# Side chains at the interface: a minibinder for cob(I)yrinic acid a,c-diamide adenosyltransferase

Target, the adenosyltransferase from Eubacteriales: MAHLKKGCLQIYCGDGKGKTTASVGLAVRAAGTGMKVYFCQVMKDGRSGEVEMLKKLGVNYHCCGERLGFFWNMTEEQKAAAARLYNQLFDEAVKTAAEEDYDLLVIDEFISAYNHGFIDQKKALHFFLNRPEHLEVVLTGREPGEELLELADYVTEMRKVKHPFDQGIPARKGIEL

Starting binder, 63 residues: MDEFIKLYTLLDYHGIDDSEIYMAEMFYEQTGSLTEALEIAYENGFGNKKEYDAIKKKLAKLQ

Predicted structure:
């Protein structure tokens, strides 16, 4: 399989549903065409329904859900430990994607971790600017800052127009949960 | 479990990212209180004051 001539930086953002789902859908499409896909979920436990399906498709999936459980009391020491884990997850993802010649790197929930300073912002920006030319990158999160928006080749905003909450419908396993 | 679904649905309605809702779930498992879980999540930098105030008001009505 030949590499992309130009890998783009994509952001799925906004206050509506669909950011993670779109990134999963792209990962499935890319894997289906024979691309090497690295799928990293920041600040998640790896128990959602898509994870096992991604793995079955040969997607290299990683998260730090088990590590997150250690830091739920959120002392300053615990916050620093979380930042180390999230930075380690990010470092491993970008190193592997670049060195093992990946076609697509998805970093789901990146924006929140980046904005809170859990991921080293200068390091992340440096990678995005200097990544392999063929590497497609997808970032998801509600509110990307100006510096990320300027770097991105795609910015797709999921805007909430209607929500089942207004009809009294709670979150449902397999859909929202 | 059923009680947390109320908070999840409300946070999702306000566009809070799933990763941040997951952290609120862990705080709820700790405290047994939806209100306290929301407060701890806000104190750790999730959301802004206006959103927090709106969410807290709606949560009180759901309880």
């Amino acid at each position: 399989m030949a590499h992309l001539k130009k890998g783009c930086l994509q952001i799925y953002c906004g206050d509506g549903k669909g950011k993670t789902t779109a990134s999963v859908g792209l990962a499935v499409r890319a894997a289906g065409t024979g691309m090497k896909v690295y799928f990293c979920q920041v600040m998640k436990d790896g128990r959602s329904g898509e994870v096992e399906m991604l793995k079955k498709l040969g997607v290299n999936y990683h998260c730090c859900g088990e590590r997150l459980g250690f830091f739920w009391n959120m002392t300053e020491e615990q916050k620093a430990a979380a930042a180390r884990l999230y930075n380690q997850l990010f470092d491993e993802a970008v190193k592997t994607a670049a060195e093992e010649d990946y076609d697509l790197l998805v970093i789901d929930e990146f924006i929140s971790a980046y904005n809170h300073g859990f991921i080293d912002q200068k390091k992340a920006l440096h990678f995005f600017l200097n990544r392999p030319e063929h590497l497609e990158v997808v970032l998801t999160g509600r509110e990307p800052g100006e510096e990320l928006l300027e770097l991105a080749d795609y910015v797709t905003e999921m805007r909430k127009v209607k929500h089942p909450f207004d009809q009294g419908i709670p979150a449902r396993k397999g859909i929202e949960l | 479990m059923d009680e947390f679904i109320k908070l999840y649905t409300l946070l999702d309605y306000h566009g809070i990212d799933d990763s941040e809702i997951y952290m609120a779930e862990m705080f709820y498992e700790q405290t047994g209180s939806l209100t306290e879980a929301l407060e701890i999540a806000y104190e750790n930098g999730f959301g802004n004051k206006k959103e927090y105030d709106a969410i807290k008001k709606k949560l009180a009505k759901l309880q």

The target site combined charged residues, including Lys17, Lys19, Glu109 and Arg142, with nonpolar ones such as Met43, Trp72, Phe165 and Leu177. Nothing was measured experimentally; all structures and binding effects were computational predictions. Each candidate was made from, and compared with, the best design so far, called the template. Mutations always refer to the binder.

## 1. D17S

Binder loop residue Asp17 formed a salt bridge with target Lys19, lay near Glu109, packed against Gly141 and Arg142, and hydrogen-bonded to the Arg142 backbone. The candidate ranked lower and was dropped. Its placement was uncertain, perhaps because short, neutral serine could not replace the carboxylate.

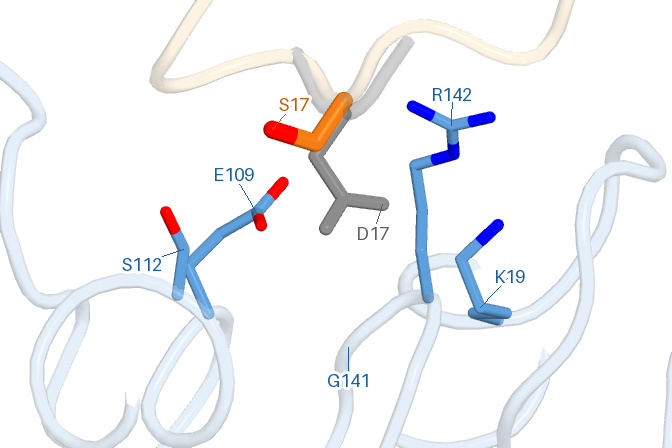
D17S near target Lys19, Glu109 and Arg142, with the old side chain gray, the new one orange and target residues blue. Here and below, any dashes link polar atoms that lie close in one sampled model; some don't hold up in repeat predictions, and the text doesn't count them.

## 2. S19A/M26Q

In binder helix 2, Ser19 touched target Met43 and hydrogen-bonded to Glu109, while Met26 lay against Leu68 and Trp72. Predicted affinity was higher, and this became the template. Ala19 kept its packing without the hydrogen bond, and Gln26 only grazed Leu68. These reduced contacts did not explain the gain.

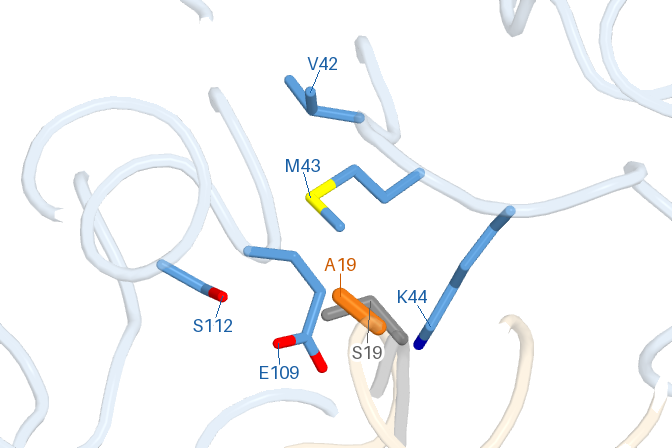
S19A beside target Met43 and Glu109.

## 3. D12Q/A19G

Asp12, in helix 1, paired with target Lys17 and hydrogen-bonded to His163; binder Ala19 packed against Met43 and Glu109. The ranking barely moved, so the template stayed. Gln12 kept only the His163 bond, while Gly19 traded packing for a backbone hydrogen bond to Glu109. Losses and gains may have balanced.

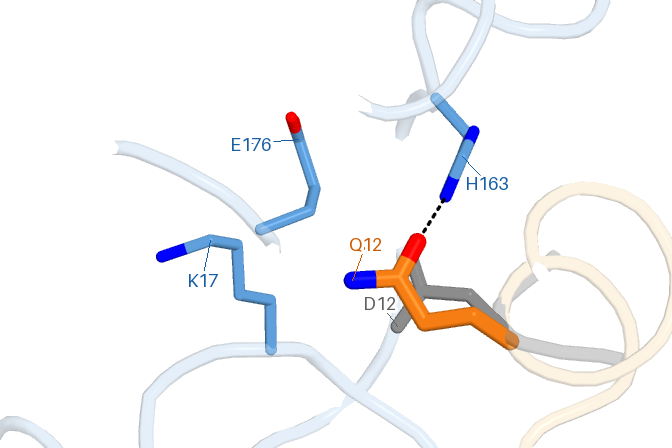
D12Q with target Lys17, His163 and Glu176.

## 4. M1Y/Y22F

Binder Met1 had no steady partner. Tyr22 rested on target Met43, Lys44 and Asp45 and hydrogen-bonded to the Gly65 backbone. The predicted effect was strongly negative. Tyr1 found no lasting contact, while Phe22 lost Met43 and the hydrogen bond but reached Arg67. The missing hydroxyl was a plausible, though not isolated, cause.

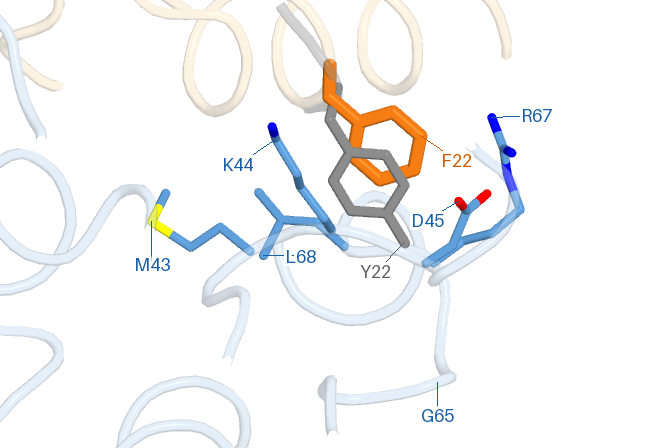
Y22F among target Met43, Lys44, Asp45, Gly65 and Arg67.

## 5. Y8F/G45N

Binder Tyr8 packed against target Ala171, Glu176 and Leu177 and hydrogen-bonded to the Glu176 backbone; loop residue Gly45 brushed His116. This candidate ranked much lower. Phe8 kept the packing but lacked the bond, and Asn45 still only brushed His116. Either losing the hydroxyl or restricting a flexible glycine position could have been costly.

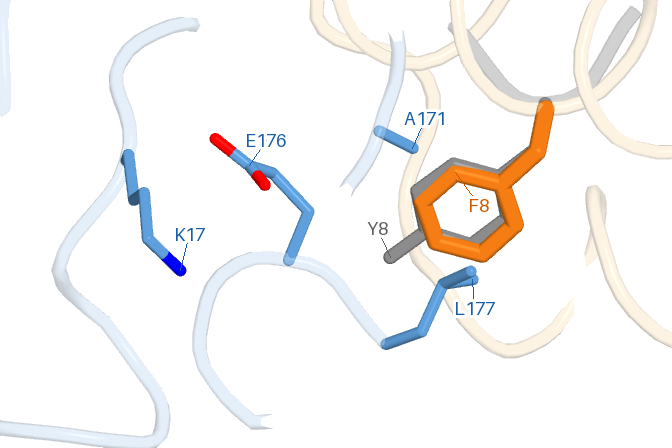
Y8F against target Ala171, Glu176 and Leu177.

## 6. D17E/Q30P

Binder Asp17 engaged target Lys19, Gly141 and Arg142, and Gln30 packed on Trp72. The pair was predicted to weaken binding greatly, and no reliable binding arrangement emerged. Glutamate preserved the charge but may have been too long, while proline may have disrupted helix 2.

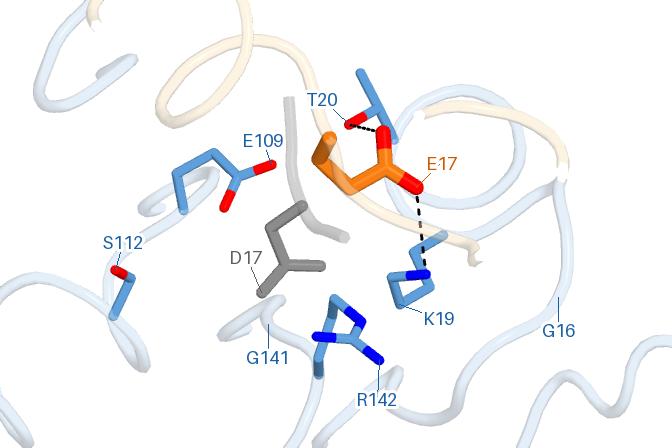
D17E near target Lys19, Glu109, Gly141 and Arg142.

## 7. Q26L

Binder Gln26 made only glancing contact with target Leu68. Predicted affinity was essentially unchanged, and the mutation was not kept. Leu26 grazed Arg67 instead, and binder Phe46 picked up Met74. Position 26 seemed too peripheral for added hydrophobicity to pay.

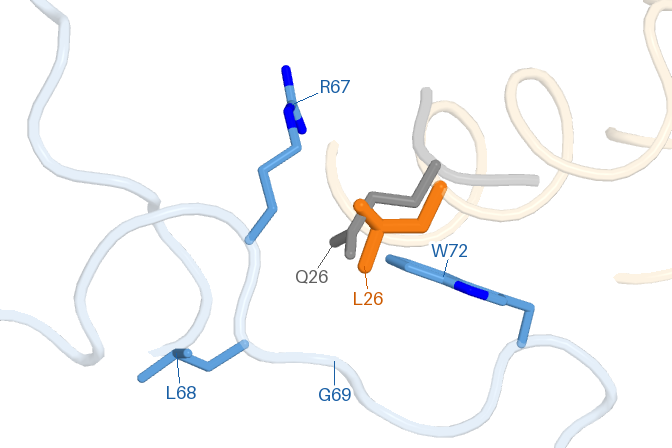
Q26L near target Arg67, Leu68 and Trp72.

## 8. Q26I/K58Y

Binder Gln26 skimmed target Leu68, and Lys58, in helix 4, packed on Phe165. The candidate ranked lower. Ile26 lightly touched Arg67 and Leu68, and Tyr58 retained Phe165. Contacts appeared elsewhere, but binder Ile5 lost target Leu177 and binder His14 lost its bond to Arg142, possibly outweighing them.

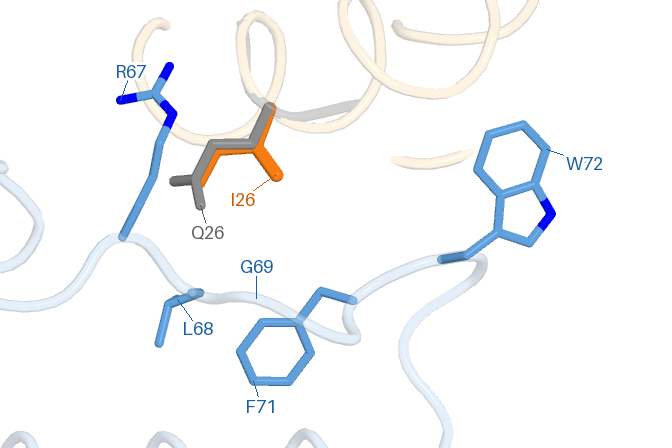
Q26I beside target Arg67 and Leu68.

## 9. D12E/E20P

Binder Asp12 engaged target Lys17 and His163, while Glu20 hydrogen-bonded to Ser112 and His116. The predicted effect was negative. Glu12 held His163 but not Lys17, and Pro20 lost both hydrogen bonds. Since an earlier candidate tolerated losing the Lys17 bridge, proline seemed the likelier cause.

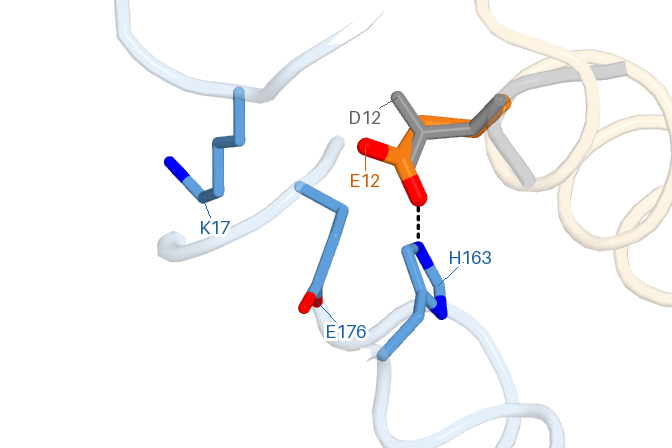
D12E with target Lys17 and His163.

## 10. D12Q/Q30N

Binder Asp12 again started out paired with target Lys17 and His163, and Gln30 lay on Trp72. This combination ranked higher and became the template. Gln12 kept the His163 bond, Asn30 hydrogen-bonded to the Gly69 backbone, and binder Met23 reached Trp72. The shorter amide may have suited that backbone, although neither mutation was tested alone.

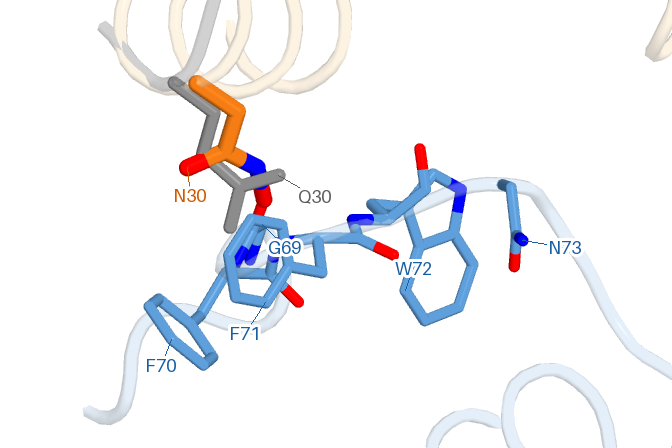
Q30N near target Gly69 and Trp72.

## 11. Q12Y/L62W

Binder Gln12 hydrogen-bonded to target His163, and Leu62 had no persistent contact. Predicted affinity was much lower. Tyr12 packed against Lys17, His163 and Glu176 without the hydrogen bond, while Trp62 covered Phe165 and Pro170. Binder Ile5 lost target Leu177, suggesting that the added bulk disturbed the fit of helix 1.

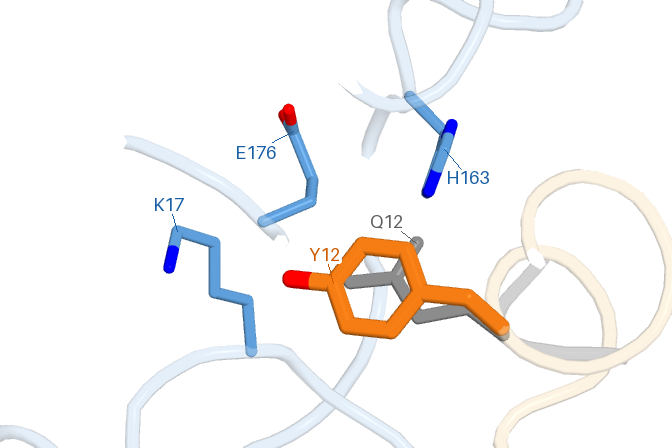
Q12Y among target Lys17, His163 and Glu176.

## 12. E51N

Glu51, in binder helix 4, formed a salt bridge with target Arg142. This single mutation was predicted to weaken binding sharply, and the binder could not be placed with confidence. Shorter and uncharged, asparagine probably could not hold the arginine.

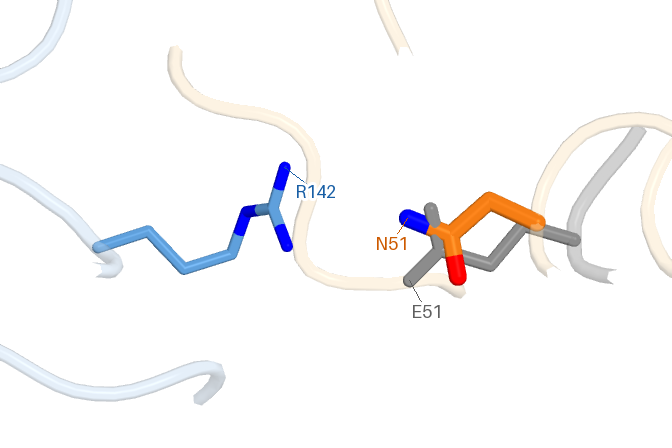
E51N with target Arg142.

## 13. G47I

Binder loop residue Gly47 had no steady target contact. The predicted effect was positive, and the candidate became the template. Ile47 also stayed off the target, but binder Asp17 gained a hydrogen bond to target Ser112, and binder Glu20 and Phe46 packed on target His116 and Phe118, respectively. The branched side chain may have helped indirectly by shaping the loop.

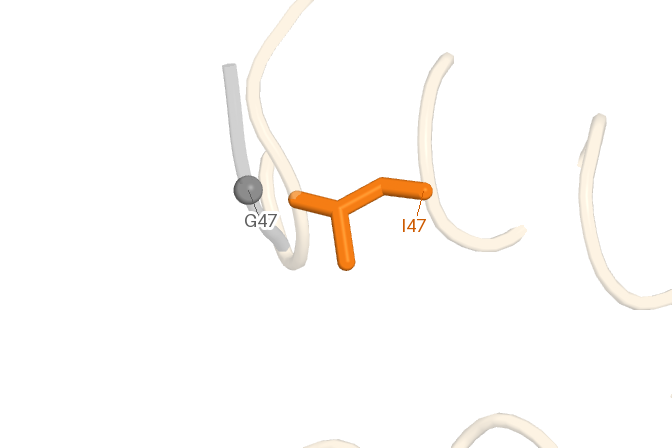
G47I, with no target residue close enough to be drawn.

## 14. M23A/N44F

Binder Met23 now packed against target Met43 and Tyr86, while Asn44, in helix 3, grazed Met74 and Lys79. The candidate ranked far lower. Phe44 packed on Lys79, but Ala23 lost steady contact, and binder residues 17 to 19 each lost an interaction. Removing methionine may have left a gap that loosened this region.

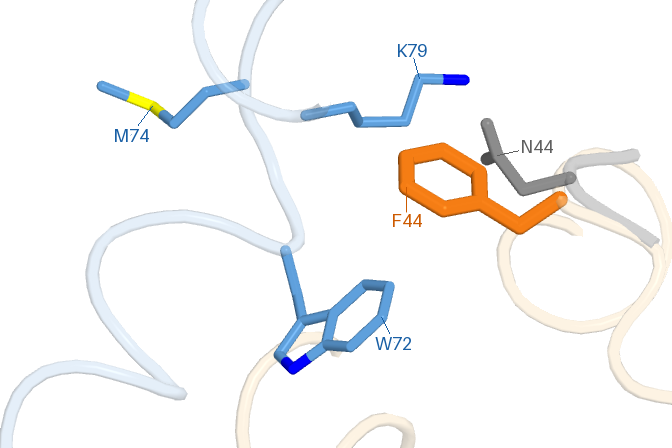
N44F near target Met74 and Lys79.

## 15. D18L/M23I

Binder Asp18 formed a salt bridge with target Lys44 close to Glu109, and Met23 spanned Met43 and Tyr86. Predicted affinity fell steeply. Leu18 only skimmed its neighbors, and Ile23 kept Met43 alone. A new bridge from binder Glu20 to target Arg142 apparently could not offset the lost charge pair and shorter reach.

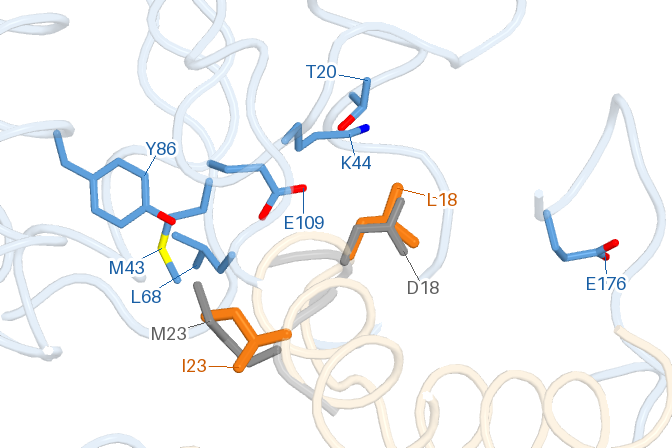
D18L/M23I with target Met43, Lys44, Tyr86 and Glu109.

## 16. Q26R/N44Q

Binder Gln26 now rested on target Trp72, and Asn44 lightly touched Met74 and Lys79. The candidate ranked about level with the template and was not kept. Arg26 packed on Leu68 but approached positively charged Arg67, while Gln44 packed on Met74 and hydrogen-bonded to Lys79. Repulsion may have cancelled the added contacts.

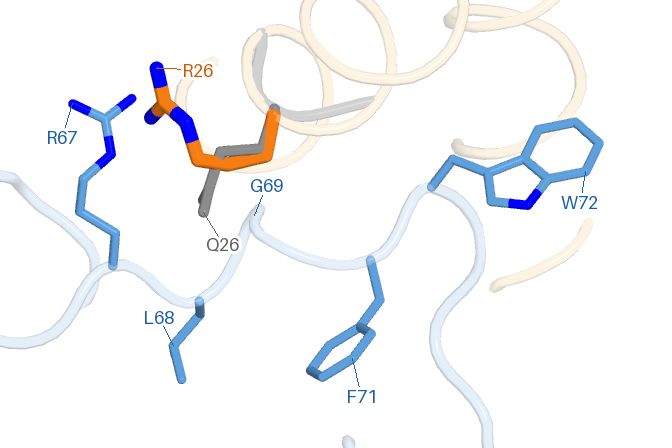
Q26R near target Arg67, Leu68 and Trp72.

## The resulting design

Candidate 13 was the best overall, carrying D12Q/S19A/M26Q/Q30N/G47I. It ranked far higher than the starting binder, and its interface was predicted with confidence.

Final sequence: MDEFIKLYTLLQYHGIDDAEIYMAEQFYENTGSLTEALEIAYENGFINKKEYDAIKKKLAKLQ

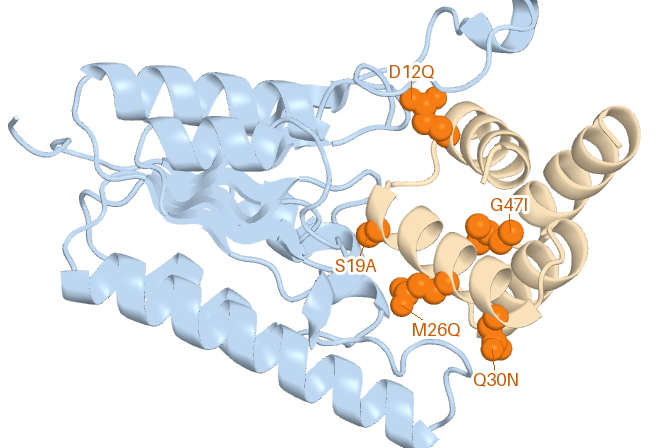
The final complex, with the target pale blue, the binder pale orange and side chains that differ from the start as orange spheres.

## What the predictions favored

Single mutations gave the firmest lessons. The predictions favored aspartate at binder position 17, facing target Lys19, and glutamate at 51, facing Arg142. They also favored isoleucine over glycine at 47, outside the direct interface.

Paired mutations suggested, less firmly, keeping the binder's Tyr8 for the target Glu176 backbone, Asp18 for Lys44, Glu20 for Ser112 and His116, Tyr22 for Met43 through Asp45, and long, flexible Met23 for Met43 and Tyr86. A small residue suited position 19, amides suited 12 and 30, and 26 tolerated some variety. Binder Thr9, Leu10 and Tyr13 packed around target Phe165, and Phe46 against Met74, His116 and Phe118, but none was varied.

The predictions disfavored neutralizing Asp17 or Glu51. Candidates that put proline in helix 2, removed tyrosine hydroxyls or introduced aromatic bulk also ranked lower, even when they made new contacts.